The target was a transcription factor of the ArsR/SmtB family from Actinomycetota, and the binder was a 75-residue minibinder.

Target sequence: MSIVKTQIGNRLLDGVSEPPMDNDEAAELAELFQALGDPTRLRILSVLDTACIPVGAIAEATGLRQPAVSHHLRVLRDRGLVRPERRGAYIYYCASTEALRPAIDAARVLLGDRGPR

Starting binder sequence: MRELLFDTEEEYEEFVELMRRVKEELGITDKEEFKNMVYDNLYYDAPDKVNEENEDEFNEEAEELGEELYKLIVQ

Co-folded model of the target and the binder:
Amino acid sequence: MSIVKTQIGNRLLDGVSEPPMDNDEAAELAELFQALGDPTRLRILSVLDTACIPVGAIAEATGLRQPAVSHHLRVLRDRGLVRPERRGAYIYYCASTEALRPAIDAARVLLGDRGPR
Amino acid sequence: MRELLFDTEEEYEEFVELMRRVKEELGITDKEEFKNMVYDNLYYDAPDKVNEENEDEFNEEAEELGEELYKLIVQ
Repeated sequence: MSIVKTQIGNRLLDGVSEPPMDNDEAAELAELFQALGDPTRLRILSVLDTACIPVGAIAEATGLRQPAVSHHLRVLRDRGLVRPERRGAYIYYCASTEALRPAIDAARVLLGDRGPR
Repeated sequence: MRELLFDTEEEYEEFVELMRRVKEELGITDKEEFKNMVYDNLYYDAPDKVNEENEDEFNEEAEELGEELYKLIVQ
């Protein structure tokens, strides 16, 4: 197919370089952003950035009572962003992916802030 | 028995034994520290028992169980 035929048929699409995102992918990303769209959950995720952390330590670091921490961890776990692990007598939570930190850093660019240096 | 938290007496007894082991391994003597461990382990062992509709009741039952087990195991 030549570029000429495509250009003739696409006058209303001038400036559109790629098809829109698939509907199912858009819905999944929207659910992910909804899970991230909470200041408390972002603070919890920042504590989990590089390590698995016991629930009590997350509560202490964020200043939240443990039921509030556990509520937010359930929301994050249900969306696959964190996972629990029993280690000895403690329950730890871990970020499910190393991609979370870069994703949050990219979002900071949208705010006009530079990521941490 | 607290039916929101346990389906059977055996599940309850197994949970009590777990909390005895946690108390012994960590040497917990503080009431609030022990109750937090009870809560954390309930949440881990029975994640399907808590949902948006019952979370307040779950938290109340867990608080009461934590008080009960502190008296039984630590005190």

The site on the target had a helical part (V55, Q66, P67, S70, H71, R74 and R77) and a part made of strands (P84, E85, R86, Y90, I91 and Y93) with a loop at G88 and A89. The starting binder met it mainly through helix 2, with support from helices 1 and 3. All structures and binding effects described here were computed, and none was checked by experiment.

## Round 1: position 39

The first mutation was Y to K at position 39 in binder helix 2, where the tyrosine lay against target P67 and S70. The binder bearing it was predicted to underperform the starting design by a wide margin. It could not be placed reliably on the target, perhaps because lysine gave up the ring's packing and brought positive charge to an arginine-rich site.

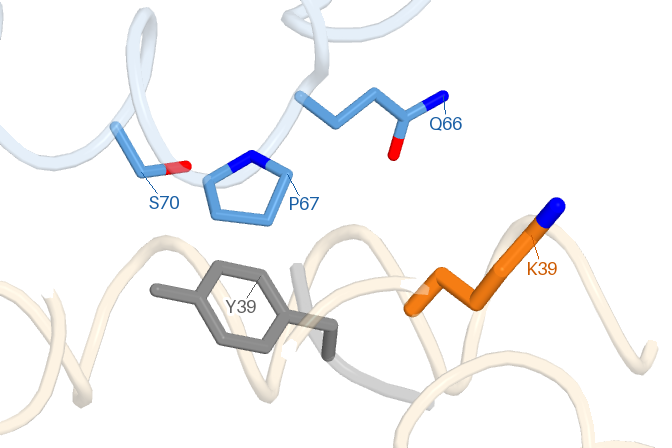
Y to K at position 39, with the old side chain in gray, the new one in orange, and target Q66, P67 and S70 in blue. Here and below, any dashes link polar atoms that lie close in one sampled model; the discussion ignores those that don't recur across predictions.

## Round 2: position 59

N to D at position 59 changed a helix 3 residue that only grazed target P67. The variant gave a predicted affinity gain and became the running best. D59 packed against target H71 and hydrogen-bonded to it, plausibly because a carboxylate is a stronger acceptor than an amide. Binder Y39 and Y43 also gained hydrogen bonds to H71, while binder E55 lost its own.

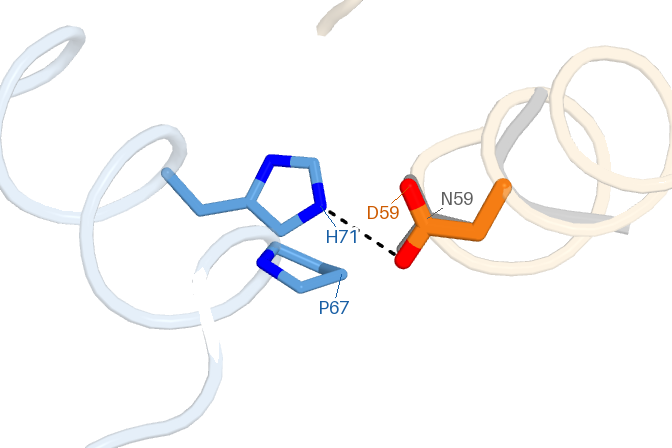
N to D at position 59, with target P67 and H71.

## Round 3: positions 41 and 58

N to H at position 41 came with F to W at position 58. N41, in helix 2, hydrogen-bonded to target R86 and touched I91; F58, in helix 3, had no lasting target contact. The variant was a keeper, predicted to bind better, and both mutations were carried forward. H41 kept the asparagine's contacts, added packing on target R86 and A89, and hydrogen-bonded to the A89 backbone. W58 stayed off the target, which made histidine the likelier contributor, though neither mutation was tried alone.

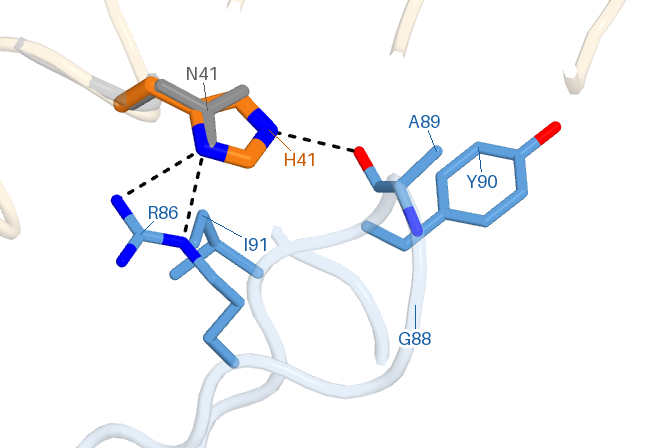
N to H at position 41, with target R86, A89 and I91.

## Round 4: positions 18 and 59

L to E at position 18, in helix 1, was paired with D to G at position 59. In the running best's model, L18 only brushed target R86, and D59 only brushed target P67. Bearing these mutations, the binder was expected to bind far less strongly. No reliable complex emerged. A charge replacing leucine or a flexible glycine in a helix might each have unsettled the binder's fold.

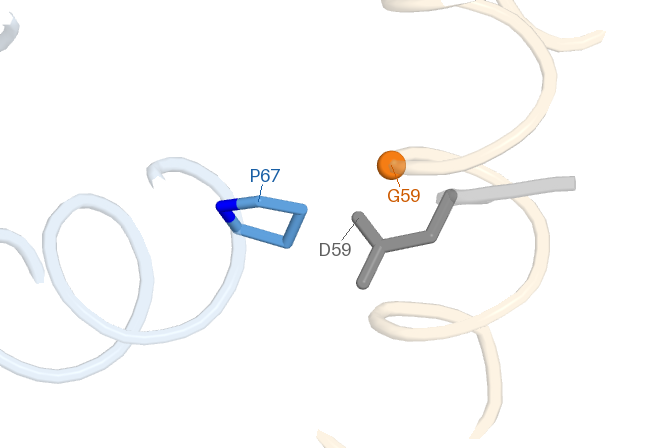
D to G at position 59, with target P67.

## Round 5: positions 36 and 59

This round combined N to T at position 36, in helix 2, with D to E at position 59. N36 rested on target Q66, and D59 grazed target P67. If tested, the variant would be expected to come out far behind the running best. T36 still touched Q66, and E59 formed a hydrogen bond to target H71 and a salt bridge to R74, while binder Y43 left target S70. These contacts did not explain so large a loss.

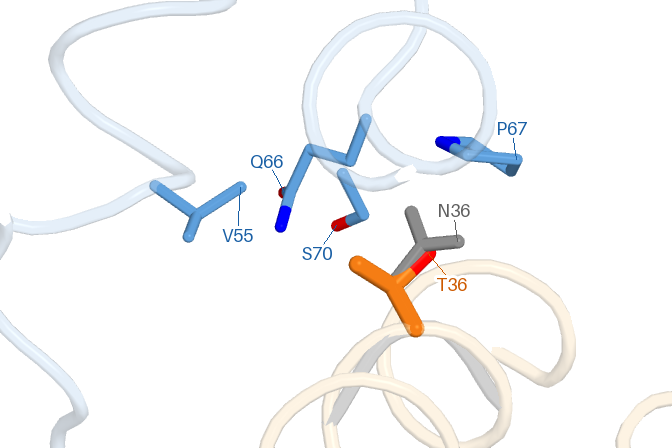
N to T at position 36, with the old binder laid onto the new pose and target V55, Q66, P67 and S70.

## Round 6: positions 36 and 40

N to S at position 36 accompanied D to M at position 40. Both original residues touched target Q66; D40 also hydrogen-bonded to it and lay against V55 and I91. Predicted affinity turned out much lower. S36 hydrogen-bonded to target Q66 and S70, and M40 packed against V55, S70 and Y93. Binder Y39 and Y43 traded their packing on target P67 and S70 for contacts with R74, R77 and D78, and binder M37 left target Y90. Helix 2 may have shifted unfavorably, through either mutation or both.

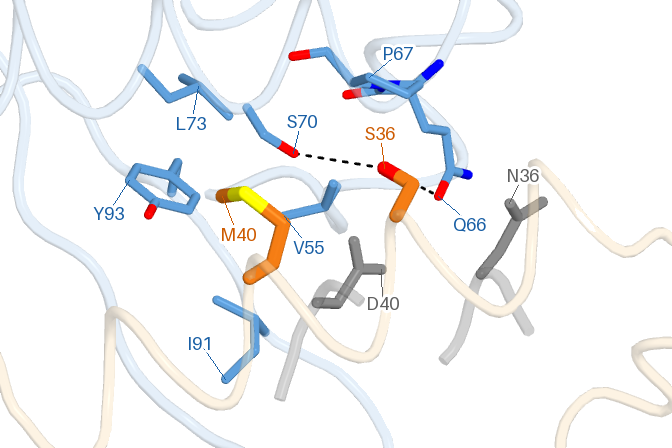
D to M at position 40 and N to S at position 36, with target V55, Q66, P67, S70 and Y93.

## Round 7: position 40

D to T at position 40 replaced only the aspartate that met target V55, Q66 and I91. The binder bearing it was predicted to fall well short of the running best, and its placement was uncertain. Together with the methionine variant, this suggested that the spot suited aspartate's compact shape and hydrogen bonding.

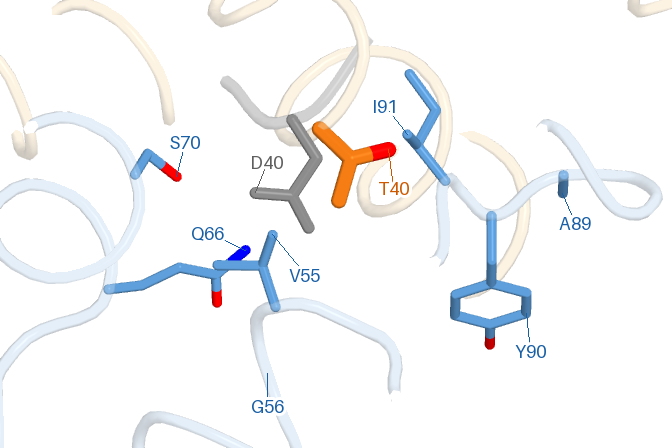
D to T at position 40, with target V55, Q66, S70 and I91.

## Round 8: position 50

V to W at position 50 enlarged a binder loop residue that leaned on target R74. The result was a predicted affinity loss. W50 reached target V75 and D78 as well as R74, and binder D40 gained a hydrogen bond to target S70. The added contacts did not account for the loss; the bulky ring may have strained the loop.

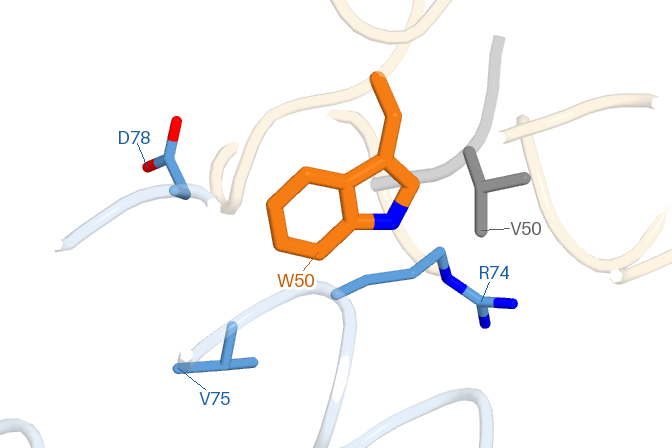
V to W at position 50, with target R74, V75 and D78.

## Round 9: position 41

H to Y at position 41 replaced the histidine that sat against target R86, A89 and I91 and hydrogen-bonded to R86 and the A89 backbone. The variant was dropped, predicted to bind much worse. Its model gave no dependable arrangement. Tyrosine was probably too long to reproduce the histidine's hydrogen bonds.

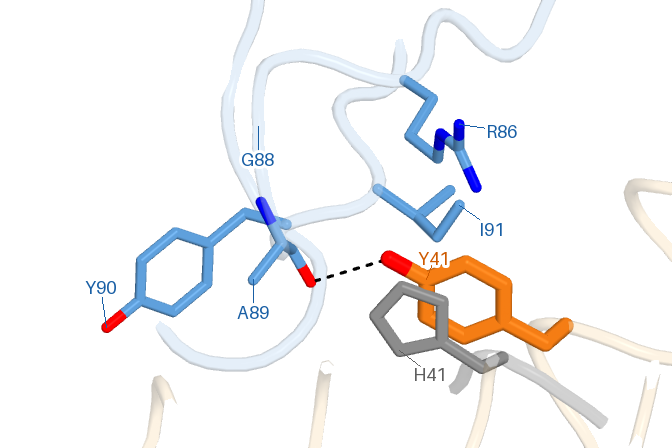
H to Y at position 41, with target R86, A89 and I91.

## Round 10: position 41

H to E at position 41 put an acid in place of the same histidine, beside target R86, A89 and I91. With this mutation, the binder was expected to bind far less strongly, and no convincing pose was found. Charge opposite to R86 was apparently no substitute for the small ring's fit and its bond to the backbone.

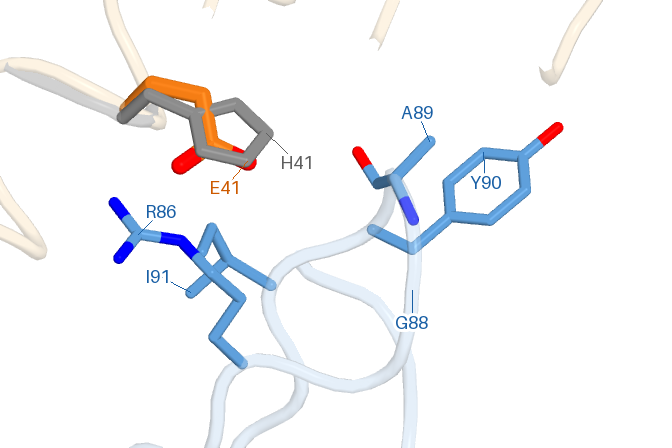
H to E at position 41, with the variant laid onto the earlier design's pose beside target R86, A89 and I91.

## Round 11: position 39

Y to E at position 39 removed the ring resting on target P67. In a test, the variant would be expected to finish behind the running best. E39 and binder D59 both gained salt bridges to target R74, but the binder lost packing contacts with target Q66, S70 and H71. Since lysine had also lost, the ring seemed to help seat helix 2 in a way neither charge could.

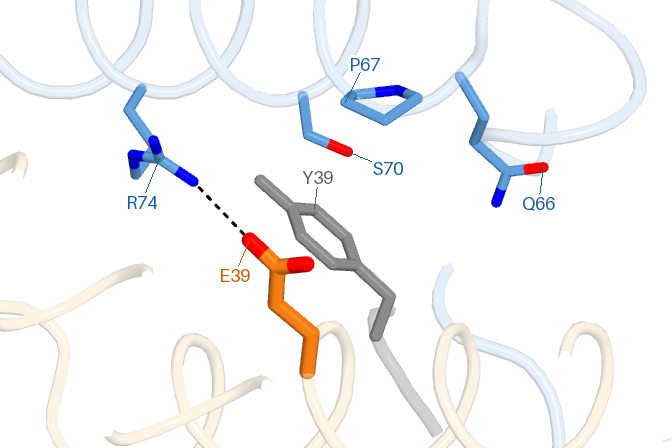
Y to E at position 39, with target Q66, P67, S70 and R74.

## Round 12: position 44

Y to W at position 44 changed the helix 2 ring lying across target strand residues P84, E85, R86 and I91. Computed affinity came out much lower. W44 touched the same residues, while binder D40 lost its packing on target Q66. The larger ring may have fitted less well, but the contacts offered little explanation.

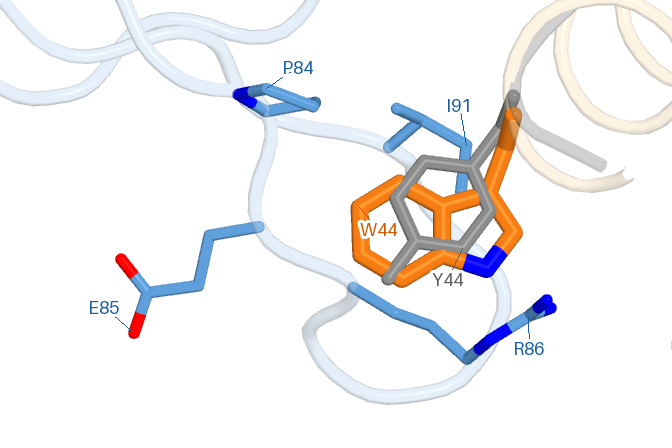
Y to W at position 44, with target P84, E85, R86 and I91.

## Round 13: positions 22 and 37

V to S at position 22 was combined with M to A at position 37. V22, in helix 1, touched target A89, and M37, in helix 2, touched target Y90. This binder greatly underperformed the running best in the prediction. S22 still met A89, but A37 lost Y90 and only skimmed A89, and binder D40 stopped packing on target Q66. Thinner hydrophobic cover around the target loop was a likely cause, though the mutations were not separated.

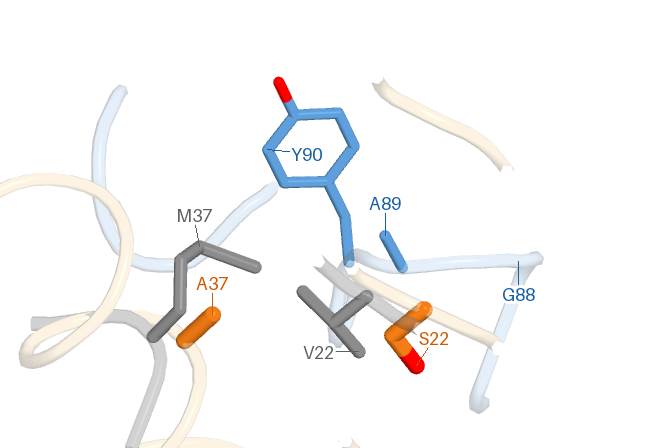
V to S at position 22 and M to A at position 37, with target G88, A89 and Y90.

## Round 14: position 43

Y to D at position 43 replaced a helix 2 ring that lay against target S70, H71 and R74. The variant brought a predicted affinity gain and became the running best. D43 formed salt bridges with target R74 and R77, and binder Y39 gained a hydrogen bond to R74. Pairing an acid with these neighboring arginines probably outweighed the loss of the ring and of binder D40's packing on target Q66.

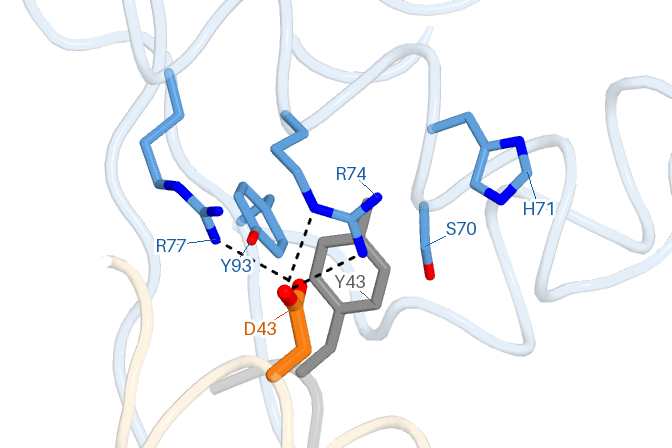
Y to D at position 43, with target S70, H71, R74 and R77.

## Round 15: positions 45 and 51

D to Y at position 45 came with N to D at position 51. D45, in helix 2, formed a salt bridge with target R86, while the binder's loop residue N51 had no persistent target contact. The variant was predicted to bind worse and was dropped. Y45 hydrogen-bonded to R86, but binder H41 lost its hold on that arginine. D51 remained off the target.

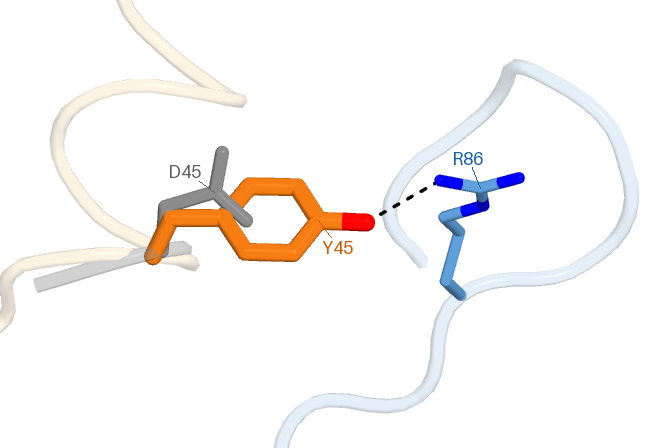
D to Y at position 45, with target R86.

## Round 16: position 51

N to D at position 51 was then tried alone, on a residue without steady target contact. Bearing it, the binder was predicted to bind with about the same strength, and the running best stayed as it was. D51 found no partner either, which pointed to position 45 for the previous loss.

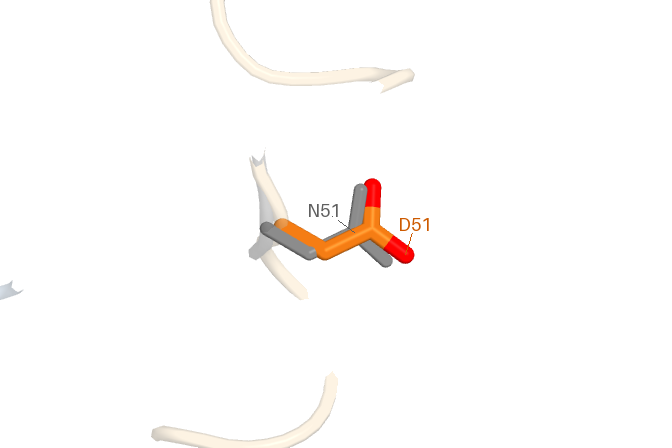
N to D at position 51, with no target residue near enough to draw.

## Round 17: position 45

D to Y at position 45 was also tried alone, replacing the acid paired with target R86. If tested, it would be expected to trail the running best. Y45 again hydrogen-bonded to R86, while binder H41 lost its hydrogen bond and packing there. Aspartate probably both balanced the arginine's charge and positioned it for H41.

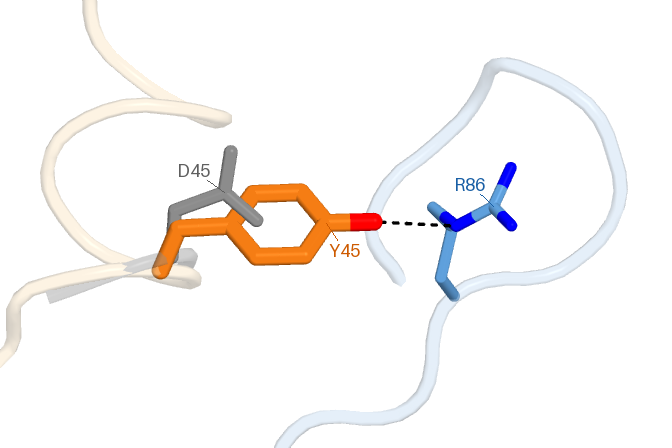
D to Y at position 45, beside target R86.

## Round 18: position 59

D to L at position 59 replaced an aspartate that, in the running best, hydrogen-bonded to target H71. Predicted affinity turned out lower. L59 made no stable target contact, consistent with a nonpolar side chain being unable to supply that bond.

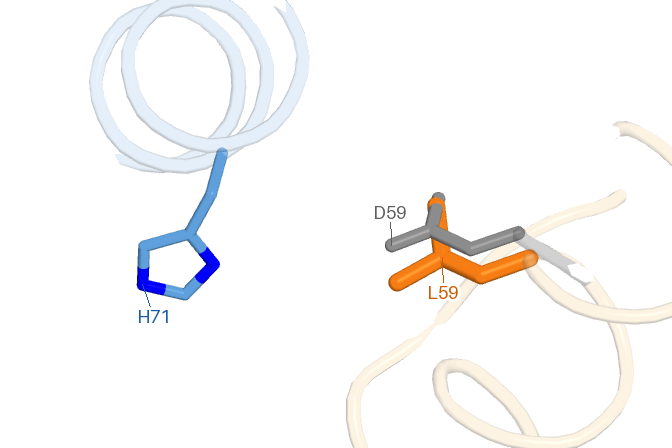
D to L at position 59, with target H71.

## The final design

The best design overall came from round 14. It carried N to H at position 41, Y to D at position 43, F to W at position 58 and N to D at position 59. It was predicted to bind far better than the start, and its interface was modeled with confidence.

Final binder sequence: MRELLFDTEEEYEEFVELMRRVKEELGITDKEEFKNMVYDHLDYDAPDKVNEENEDEWDEEAEELGEELYKLIVQ

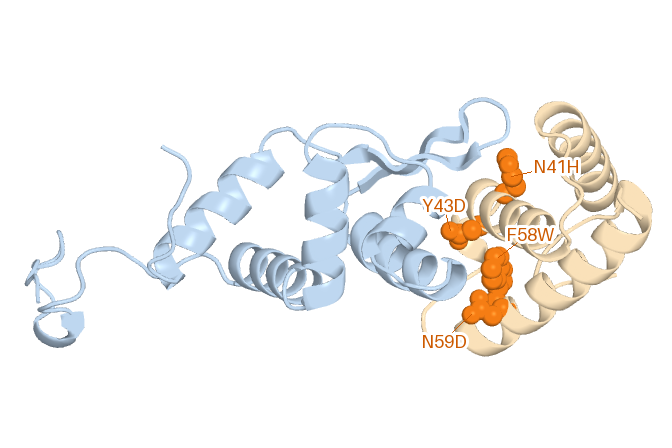
The final complex, with the target in pale blue, the binder in pale orange and the side chains that differ from the start as orange spheres.

## What the target wanted

On the target's helical part, the predictions favored short acids: binder D43 at target R74 and R77, D59 at target H71, and D40 at target Q66. They also favored tyrosine at binder position 39, against target P67 and S70.

On the strands and loop, they favored binder H41 between target R86 and the A89 backbone, binder D45 paired with R86, and binder Y44 across the strands. Hydrophobic binder residues V22, L26 and M37 covered target A89 and Y90, though none was tested alone.

The predictions argued against larger rings at positions 41, 44 and 50, lysine or glutamate at 39, glutamate at 41, and giving up aspartate at 40, 45 or 59. Acids were favored only in particular places, and extra contacts alone did not ensure stronger predicted binding.